# Fitting a helical minibinder to ribosomal protein eL30

How can a small helical protein cover a surface where oily and polar groups lie side by side? The site considered here mixes methionines, prolines and a tryptophan with an asparagine, a histidine and a lysine. Burying nonpolar surface is generally favorable, but a polar group that loses its water needs a new partner. The target is the large ribosomal subunit protein eL30 from Candidatus Verstraetearchaeota, and the binder has 77 residues and three helices.

Target sequence: MDISKELKIAMSTGKVEIGFKTSLKAINNKKAKLIIVASNIPEKMKSKIEAKCNNVPIYIFPGTSWELGSVCGRPHMVSTVAIIDPGESSILKIKEG

Starting binder: NPRELSEEEAREALGYLYESYRLIRELHDLGATEKSFEIFFKVDDAKDGLIVDFDKFVRSMDEILEELRRAIAEAQQ

Here is the predicted structure of the unmutated complex.
Amino acid sequence: MDISKELKIAMSTGKVEIGFKTSLKAINNKKAKLIIVASNIPEKMKSKIEAKCNNVPIYIFPGTSWELGSVCGRPHMVSTVAIIDPGESSILKIKEG
Amino acid sequence: NPRELSEEEAREALGYLYESYRLIRELHDLGATEKSFEIFFKVDDAKDGLIVDFDKFVRSMDEILEELRRAIAEAQQ
């Protein structure tokens, strides 16, 4: 599975929160079905996500926050993305236990 | 909701944001990864206030850019 391709499909055809604050809100509101974090996310931020994620799976994106930001079409780093609706993507099939 | 920003104010705000992103990238690339995230969140907080008080945004961004320049200088030593 090409995670970058599936994320782009989810952004265009589904519902995705991009950014740490907005992703945490989606997690707190129990709307997130998958959480994606950059490989270089600081441990303090990752711990906050883990404390609030309940049983929502967390996938580590194989790239830095700058690479994840680029995939998301942002001119800045992105540490965290929350998938609310996969749309036409197969992104939820990457769930890891 | 960006209200009451003139075209000039919007351009100035984008200038501040993109310069801060450029410097944050530089700080990150110098190895100060955690510091770069800390400052990025300050930029994000300032951006959230942009539509409320443009002058406060400018003052906040001036302080953030100074912080970035100091952090980069320290990381280069």

All structures and changes in binding described here are a model's predictions for each variant, not measurements.

At the start, binder helix 1 lays Tyr18 and Tyr21 against the target loop carrying Pro75, and Arg25 and His28 against target Trp66. Binder helix 2 presents Phe37, Phe40 and Phe41, followed by Asp44, Asp45 and Asp48, which pair with target Lys21. Each round mutates the working design, meaning the best binder so far, and is compared with it.

## The contact faces of helices 1 and 2

Round 1 changes phenylalanine 41 to asparagine, and predicted binding is improved. On helix 2, the phenylalanine lies against target Phe20 and Met45, whereas the asparagine only grazes Met45. Binder Phe37 gains contact with target Asn40, and binder Asp44 loses its salt bridge to target Lys21. Removing the bulky ring may let the helix settle more favorably. Asn41 enters the working design.

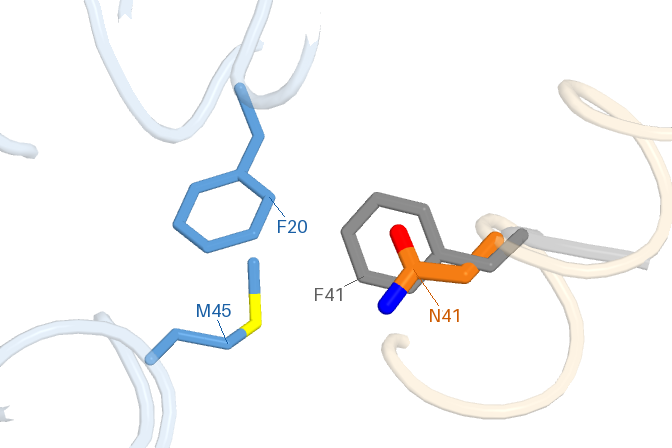
Phenylalanine 41 to asparagine, with the old side chain in gray, the new one in orange, and target Phe20 and Met45 in blue. Each close-up shows one of several predicted models, with close polar atoms joined by dashes; a bond that most other predictions lack is treated as absent in the text.

Round 2 combines tyrosine 18 to methionine, arginine 25 to valine, histidine 28 to isoleucine and aspartate 45 to tryptophan, and the variant ranks far lower. The original residues contact target Pro75, Trp66, Asn40 and Lys21. Their replacements remove charges and hydrogen-bonding groups, but the model cannot place this binder reliably, and no single mutation can be blamed.

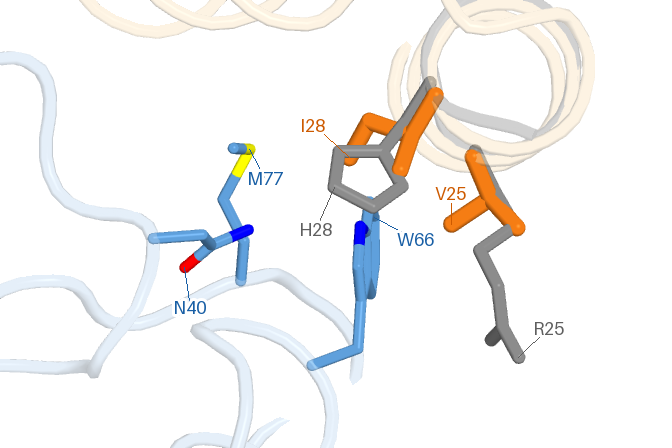
Histidine 28 to isoleucine and arginine 25 to valine, overlaid on the working design's pose beside target Asn40, Trp66 and Met77.

Round 3 changes tyrosine 21 to histidine, histidine 28 to valine, phenylalanine 37 to isoleucine and phenylalanine 40 to tryptophan. By the model, this binder is far less likely to bind. In the working design, Phe37 nestles among target Asn40, Pro42, Met45, Ser65, Met77 and Ser79, while binder Phe40 covers target His76 and Met77. The variant has no dependable pose, perhaps because so many side chains change shape at once.

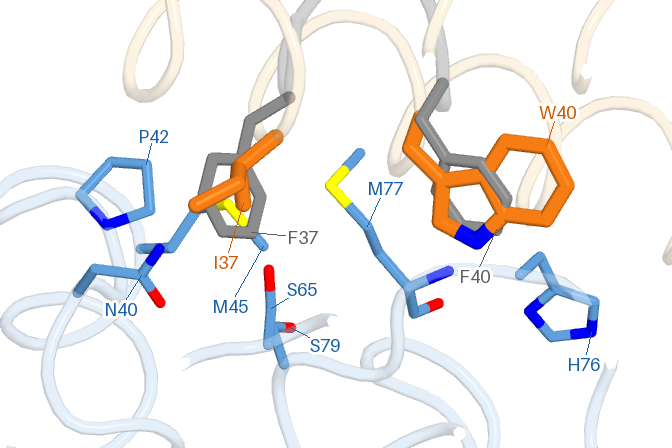
Phenylalanine 37 to isoleucine and phenylalanine 40 to tryptophan, with target residues including Pro42, Met45, His76 and Met77.

## Opposite target Trp66 and Met45

In round 4, arginine 25 to aspartate is predicted to impair binding severely. Both side chains reach from helix 1 to target Trp66, so the presence of a contact does not explain the difference. Arginine can lay a long chain and a flat, positive group along an aromatic ring, and a short, negative aspartate is probably a poor substitute.

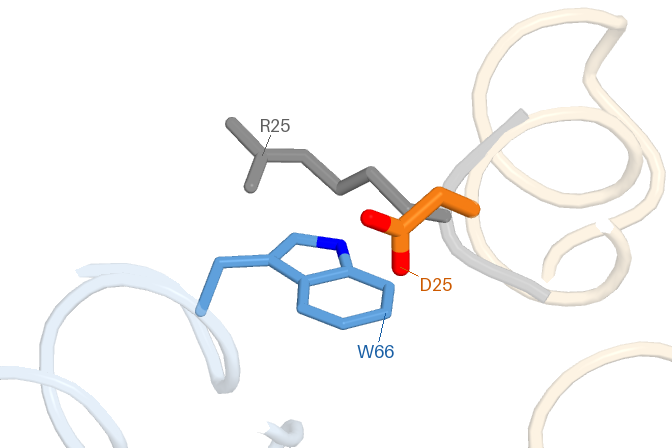
Arginine 25 to aspartate beside target Trp66.

Round 5 takes asparagine 41 to serine and leaves predicted binding essentially unchanged. The asparagine's faint contact with target Met45 disappears, and serine finds no consistent partner. This position appears to contribute little when it holds a small polar residue. The working design keeps Asn41.

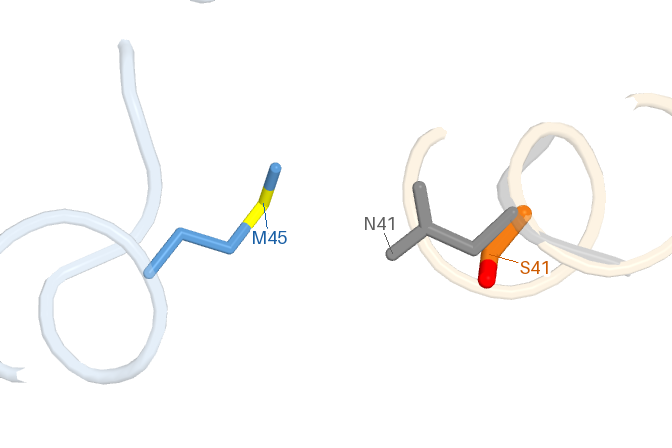
Asparagine 41 to serine near target Met45.

With arginine 25 to glutamate, the round 6 variant is predicted to bind worse. Glutamate still rests on target Trp66, and binder His28 gains a hydrogen bond to that tryptophan. The penalty is smaller than with aspartate, which has the same charge and one less methylene group, suggesting that reach matters.

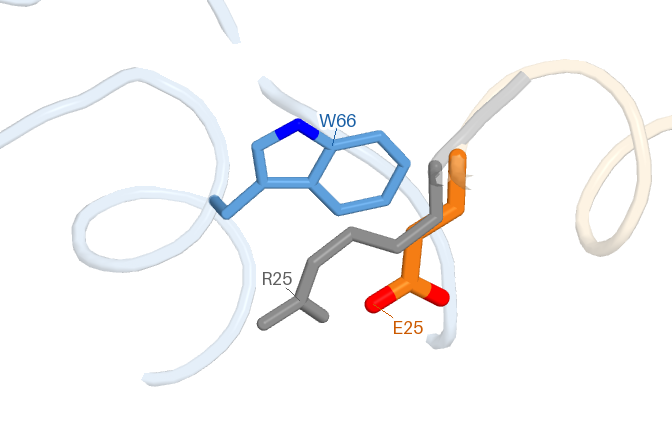
Arginine 25 to glutamate beside target Trp66.

Round 7 changes arginine 25 to asparagine, and predicted binding is greatly reduced. The model no longer settles on a pose, so the fate of the contact with target Trp66 is unknown. Because asparagine is neutral, negative charge cannot be the whole explanation at this position. The substitutions together suggest a need for length, with a possible further benefit from positive charge. Arg25 stays.

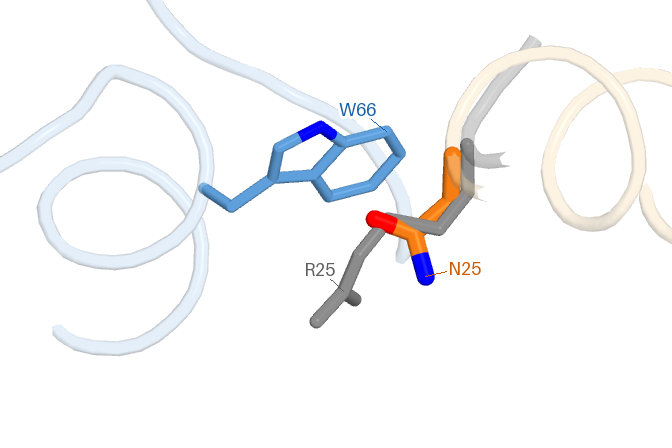
Arginine 25 to asparagine, shown with target Trp66.

## Around target Asn40

Round 8 changes histidine 28 to alanine, and the variant ranks higher. The histidine, on helix 1, hydrogen-bonds to target Asn40 and leans on target Trp66. Alanine gives up the bond and only brushes the tryptophan, while binder Phe37 gains contact with target Ile41. One reading is that the histidine's interactions do not repay the cost of positioning its ring and stripping away its water. A hydrogen bond is not automatically a net gain. Ala28 joins Asn41 in the working design.

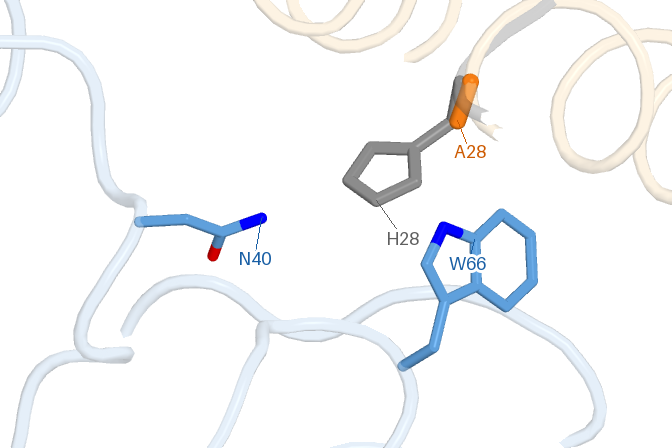
Histidine 28 to alanine, with target Asn40 and Trp66.

In round 9, threonine 33 to isoleucine ranks about level with the working design. Either side chain on helix 2 makes only glancing contact with target Asn40, so the added nonpolar surface seems to find little to cover. Thr33 is retained.

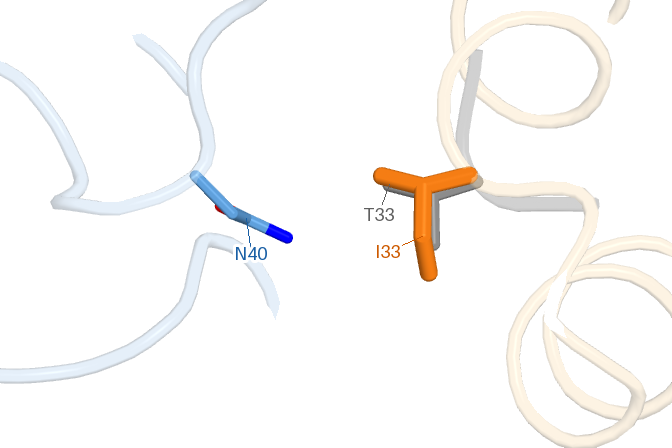
Threonine 33 to isoleucine near target Asn40.

## The target's Pro75 loop and the length of binder helix 2

Round 10 changes tyrosine 21 to arginine, which is predicted to impair binding greatly. From helix 1, the tyrosine spans target Pro75 and His76, but arginine keeps only His76. Binder Tyr18 also loses target Pro75, and binder Phe37 loses target Ile41. Aromatic rings stack well against proline, and this one may help to seat its neighbors too.

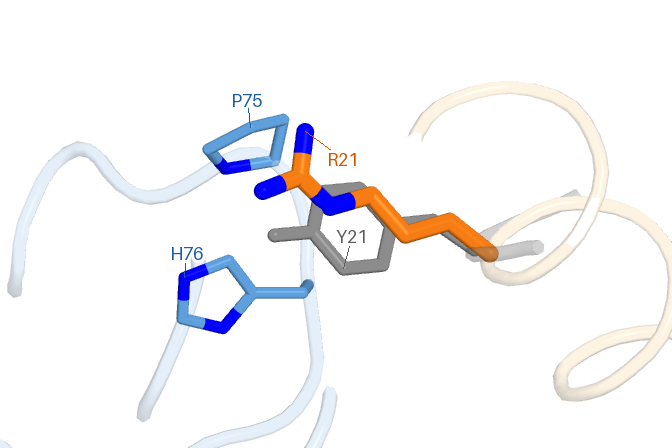
Tyrosine 21 to arginine beside target Pro75 and His76.

Round 11, isoleucine 39 to arginine, gives a variant that ranks far lower. Binder Ile39 has no persistent contact with the target, and the variant cannot be placed with confidence, so the contacts offer no explanation. A charge here may disturb the packing of the binder's own helices.

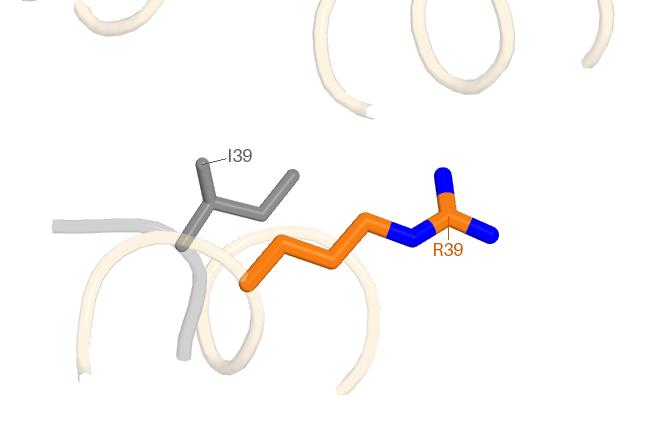
Isoleucine 39 to arginine, overlaid on the working design's pose, with no target residue near enough to draw.

Round 12 brings together phenylalanine 37 to methionine, phenylalanine 40 to leucine, aspartate 44 to glycine and lysine 47 to arginine. Predicted binding is sharply reduced. The phenylalanines normally meet the target around Met77, whereas binder Asp44 only skims target Lys21 and binder Lys47 has no regular target partner. The new pose is uncertain. Losing the rings is a plausible cause, but glycine can also weaken a helix, and these effects cannot be separated.

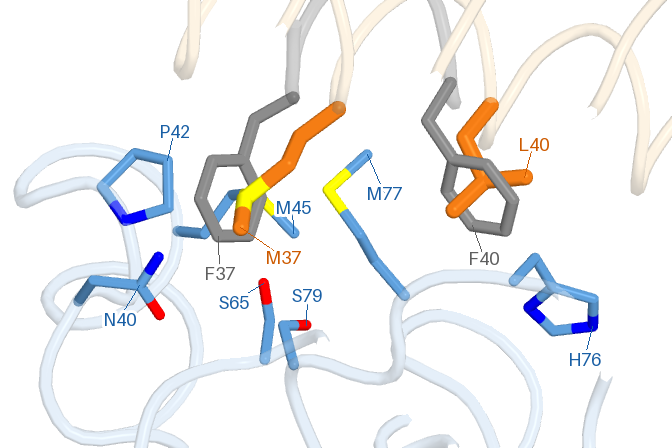
Phenylalanine 37 to methionine and phenylalanine 40 to leucine, with target residues including Pro42, Met45, His76 and Met77.

Round 13 changes arginine 25 to leucine, alanine 28 to glycine, phenylalanine 37 to histidine and aspartate 48 to glycine. The model finds this variant much less likely to bind and gives it no reliable placement. The mutations alter the partners of target Trp66, the pocket around target Pro42, and target Lys21 together, so any of them could contribute.

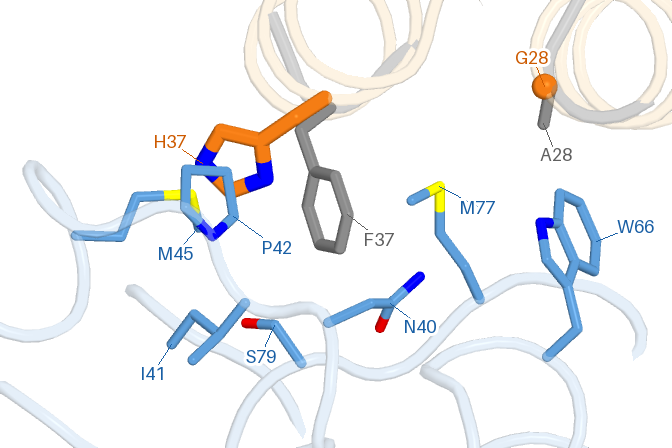
Phenylalanine 37 to histidine and alanine 28 to glycine, overlaid on the working design's pose among target residues including Asn40, Pro42, Trp66 and Met77.

In round 14, threonine 33 to valine makes no appreciable difference to predicted binding. Valine replaces a hydroxyl with a methyl group and, like threonine, scarcely reaches target Asn40. As with isoleucine, the position appears tolerant of branched side chains. The working design is unchanged.

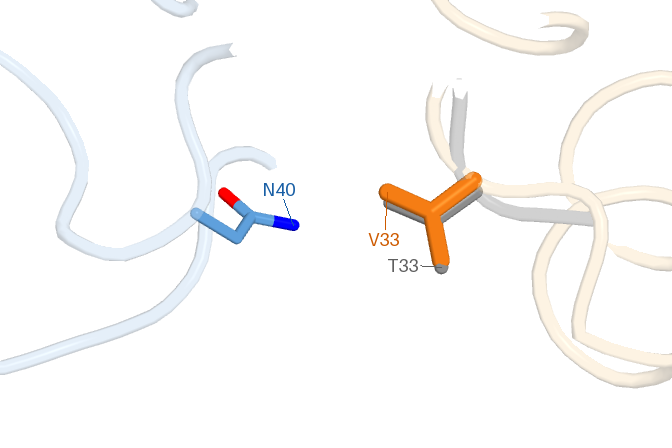
Threonine 33 to valine near target Asn40.

Round 15 combines tyrosine 18 to phenylalanine, serine 36 to glutamate, phenylalanine 40 to tyrosine and aspartate 45 to asparagine. The variant is predicted to bind worse. Binder Phe18 still covers target Pro75. Where serine grazed target Met77, Glu36 lies against it and hydrogen-bonds to target Trp66. Binder Tyr40 keeps the old ring's contacts and adds a hydrogen bond to target His76.

At target Lys21, binder Asn45 makes a hydrogen bond in place of a salt bridge, while binder Asp44 regains its own bridge. Binder Phe37 loses target Ile41. The new bonds may not offset the cost of burying polar groups, although no mutation is tested alone.

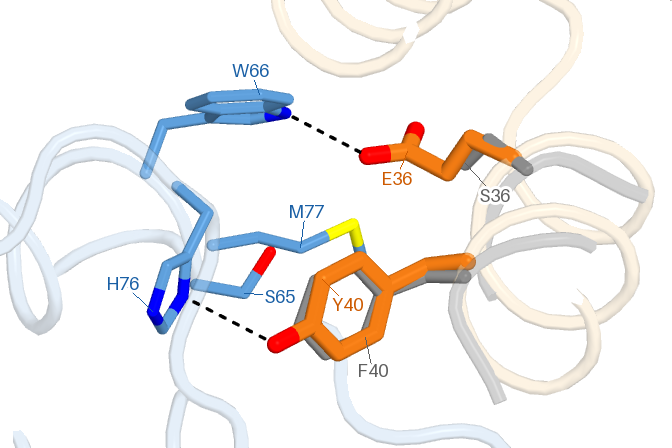
Phenylalanine 40 to tyrosine and serine 36 to glutamate, with target Ser65, Trp66, His76 and Met77.

Round 16 changes tyrosine 21 to arginine, leucine 27 to alanine, phenylalanine 37 to aspartate and valine 43 to threonine. It ranks far lower, with no trustworthy pose. Binder Leu27 and Val43 make no lasting target contact, and aspartate seems ill suited to the partly nonpolar pocket of Phe37. However, Arg21 alone already carries a large predicted penalty, so this round says little about the other mutations.

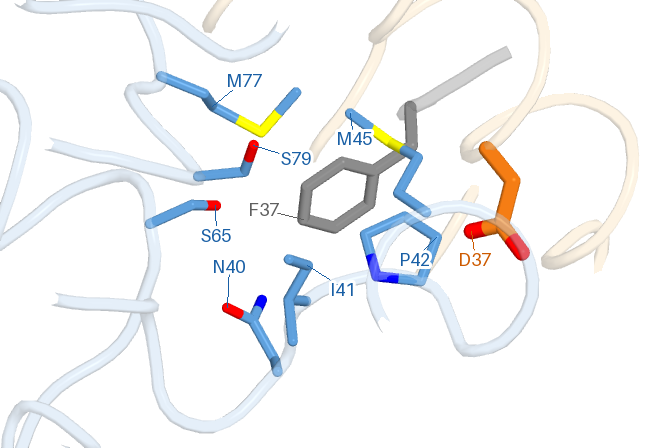
Phenylalanine 37 to aspartate, with target residues including Ile41, Pro42, Met45 and Met77.

## Binder helix 1 and its surroundings

In round 17, isoleucine 24 to methionine reduces predicted binding. Isoleucine sits against target Trp66, which methionine hardly reaches. Binder Thr33 gains fuller contact with target Asn40, and binder Asp44 recovers its salt bridge to target Lys21, but these gains evidently do not compensate. The stiffer, branched isoleucine may support the tryptophan better, and it stays.

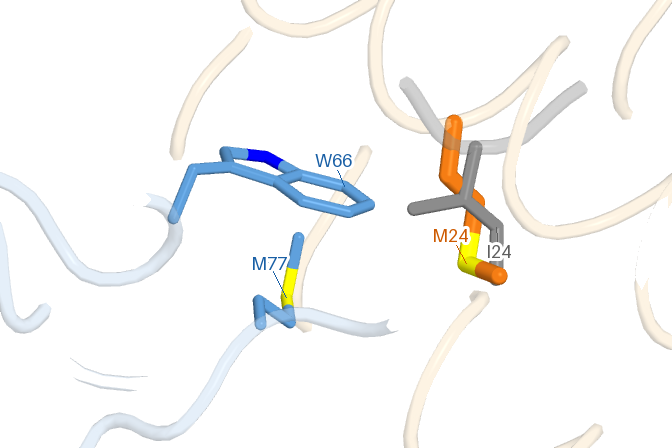
Isoleucine 24 to methionine, with target Trp66 and Met77.

Round 18 takes tyrosine 21 to leucine, and the variant is predicted to bind much worse. Like arginine, leucine retains target His76 but loses Pro75. Again, binder Tyr18 parts from target Pro75 and binder Phe37 from target Ile41. That charged and nonpolar replacements behave alike suggests that the tyrosine's broad, flat shape is what matters.

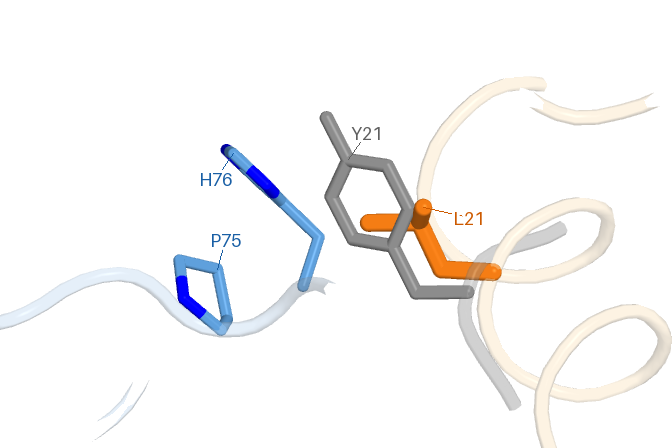
Tyrosine 21 to leucine beside target Pro75 and His76.

Round 19 combines alanine 28 to tyrosine, threonine 33 to valine, aspartate 55 to alanine and arginine 70 to glutamate. By the model, this variant is more likely to bind. Where alanine only brushed target Trp66, Tyr28 lies against target Trp66 and Met77 and hydrogen-bonds to target Asn40. Binder Val33 remains at the fringe of that asparagine, and positions 55 and 70, on binder helix 3, have no consistent target contact before or after.

Tyrosine reaches target Met77, which the original histidine did not cover, so the gain in round 8 need not mean that the space is too small for a ring. These contacts offer a plausible explanation, but Tyr28 is not tested alone, and the helix 3 mutations could act through the binder's fold. All four mutations are kept.

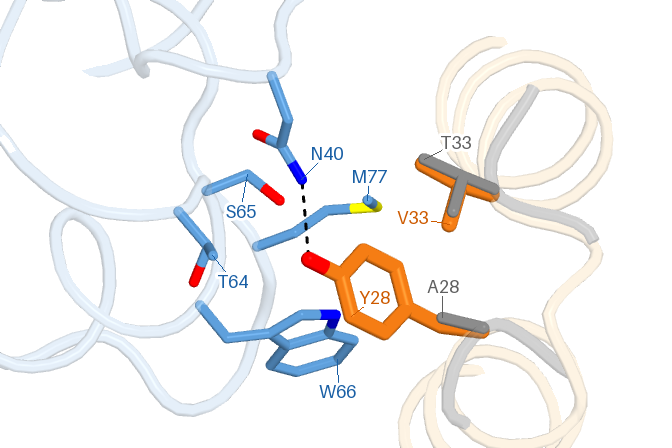
Alanine 28 to tyrosine and threonine 33 to valine, with target residues including Asn40, Trp66 and Met77.

## The interface as a whole

The round 19 variant is the best overall and ranks far higher than the start. It differs from the starting binder by histidine 28 to tyrosine, threonine 33 to valine, phenylalanine 41 to asparagine, aspartate 55 to alanine and arginine 70 to glutamate. Its interface is predicted with confidence, although real binding remains untested.

Final binder: NPRELSEEEAREALGYLYESYRLIRELYDLGAVEKSFEIFNKVDDAKDGLIVDFAKFVRSMDEILEELREAIAEAQQ

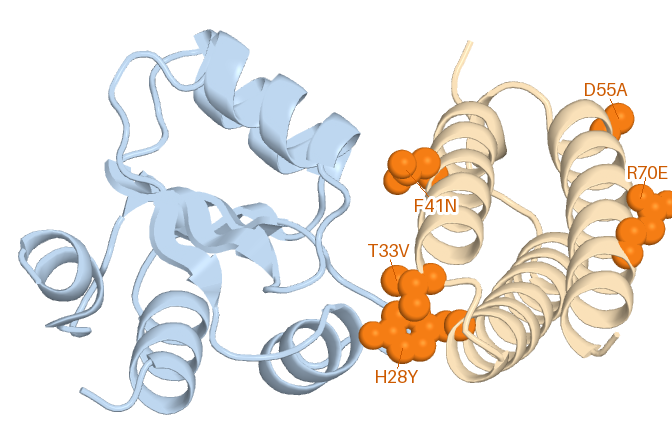
The final complex, with the target in pale blue, the binder in pale orange and the side chains that differ from the start as orange spheres.

The predictions favor an aromatic binding face with charged residues alongside. The clearest evidence comes from single mutations on binder helix 1, which favor tyrosine at 21 against target Pro75 and His76, and branched isoleucine at 24 and long, positive arginine at 25 against target Trp66. At binder position 28, alanine ranks above histidine, and tyrosine belongs to the best combination. Binder Tyr18 adds cover for target Pro75.

On binder helix 2, the favored designs keep Phe37 in the pocket around target Pro42, Met45 and Met77, Phe40 over target His76 and Met77, and Asp45 and Asp48 paired with target Lys21. These positions change only in groups, so their individual preferences are less certain. Binder position 41 fares better with a small polar residue than with phenylalanine, while 33 accepts threonine, valine or isoleucine.

The predictions argue against replacing the ring at binder position 21 with leucine or arginine, putting methionine at 24, making 25 short or acidic, or placing arginine at 39. They also give no reason to add hydrogen bonds or salt bridges at the expense of close nonpolar fit.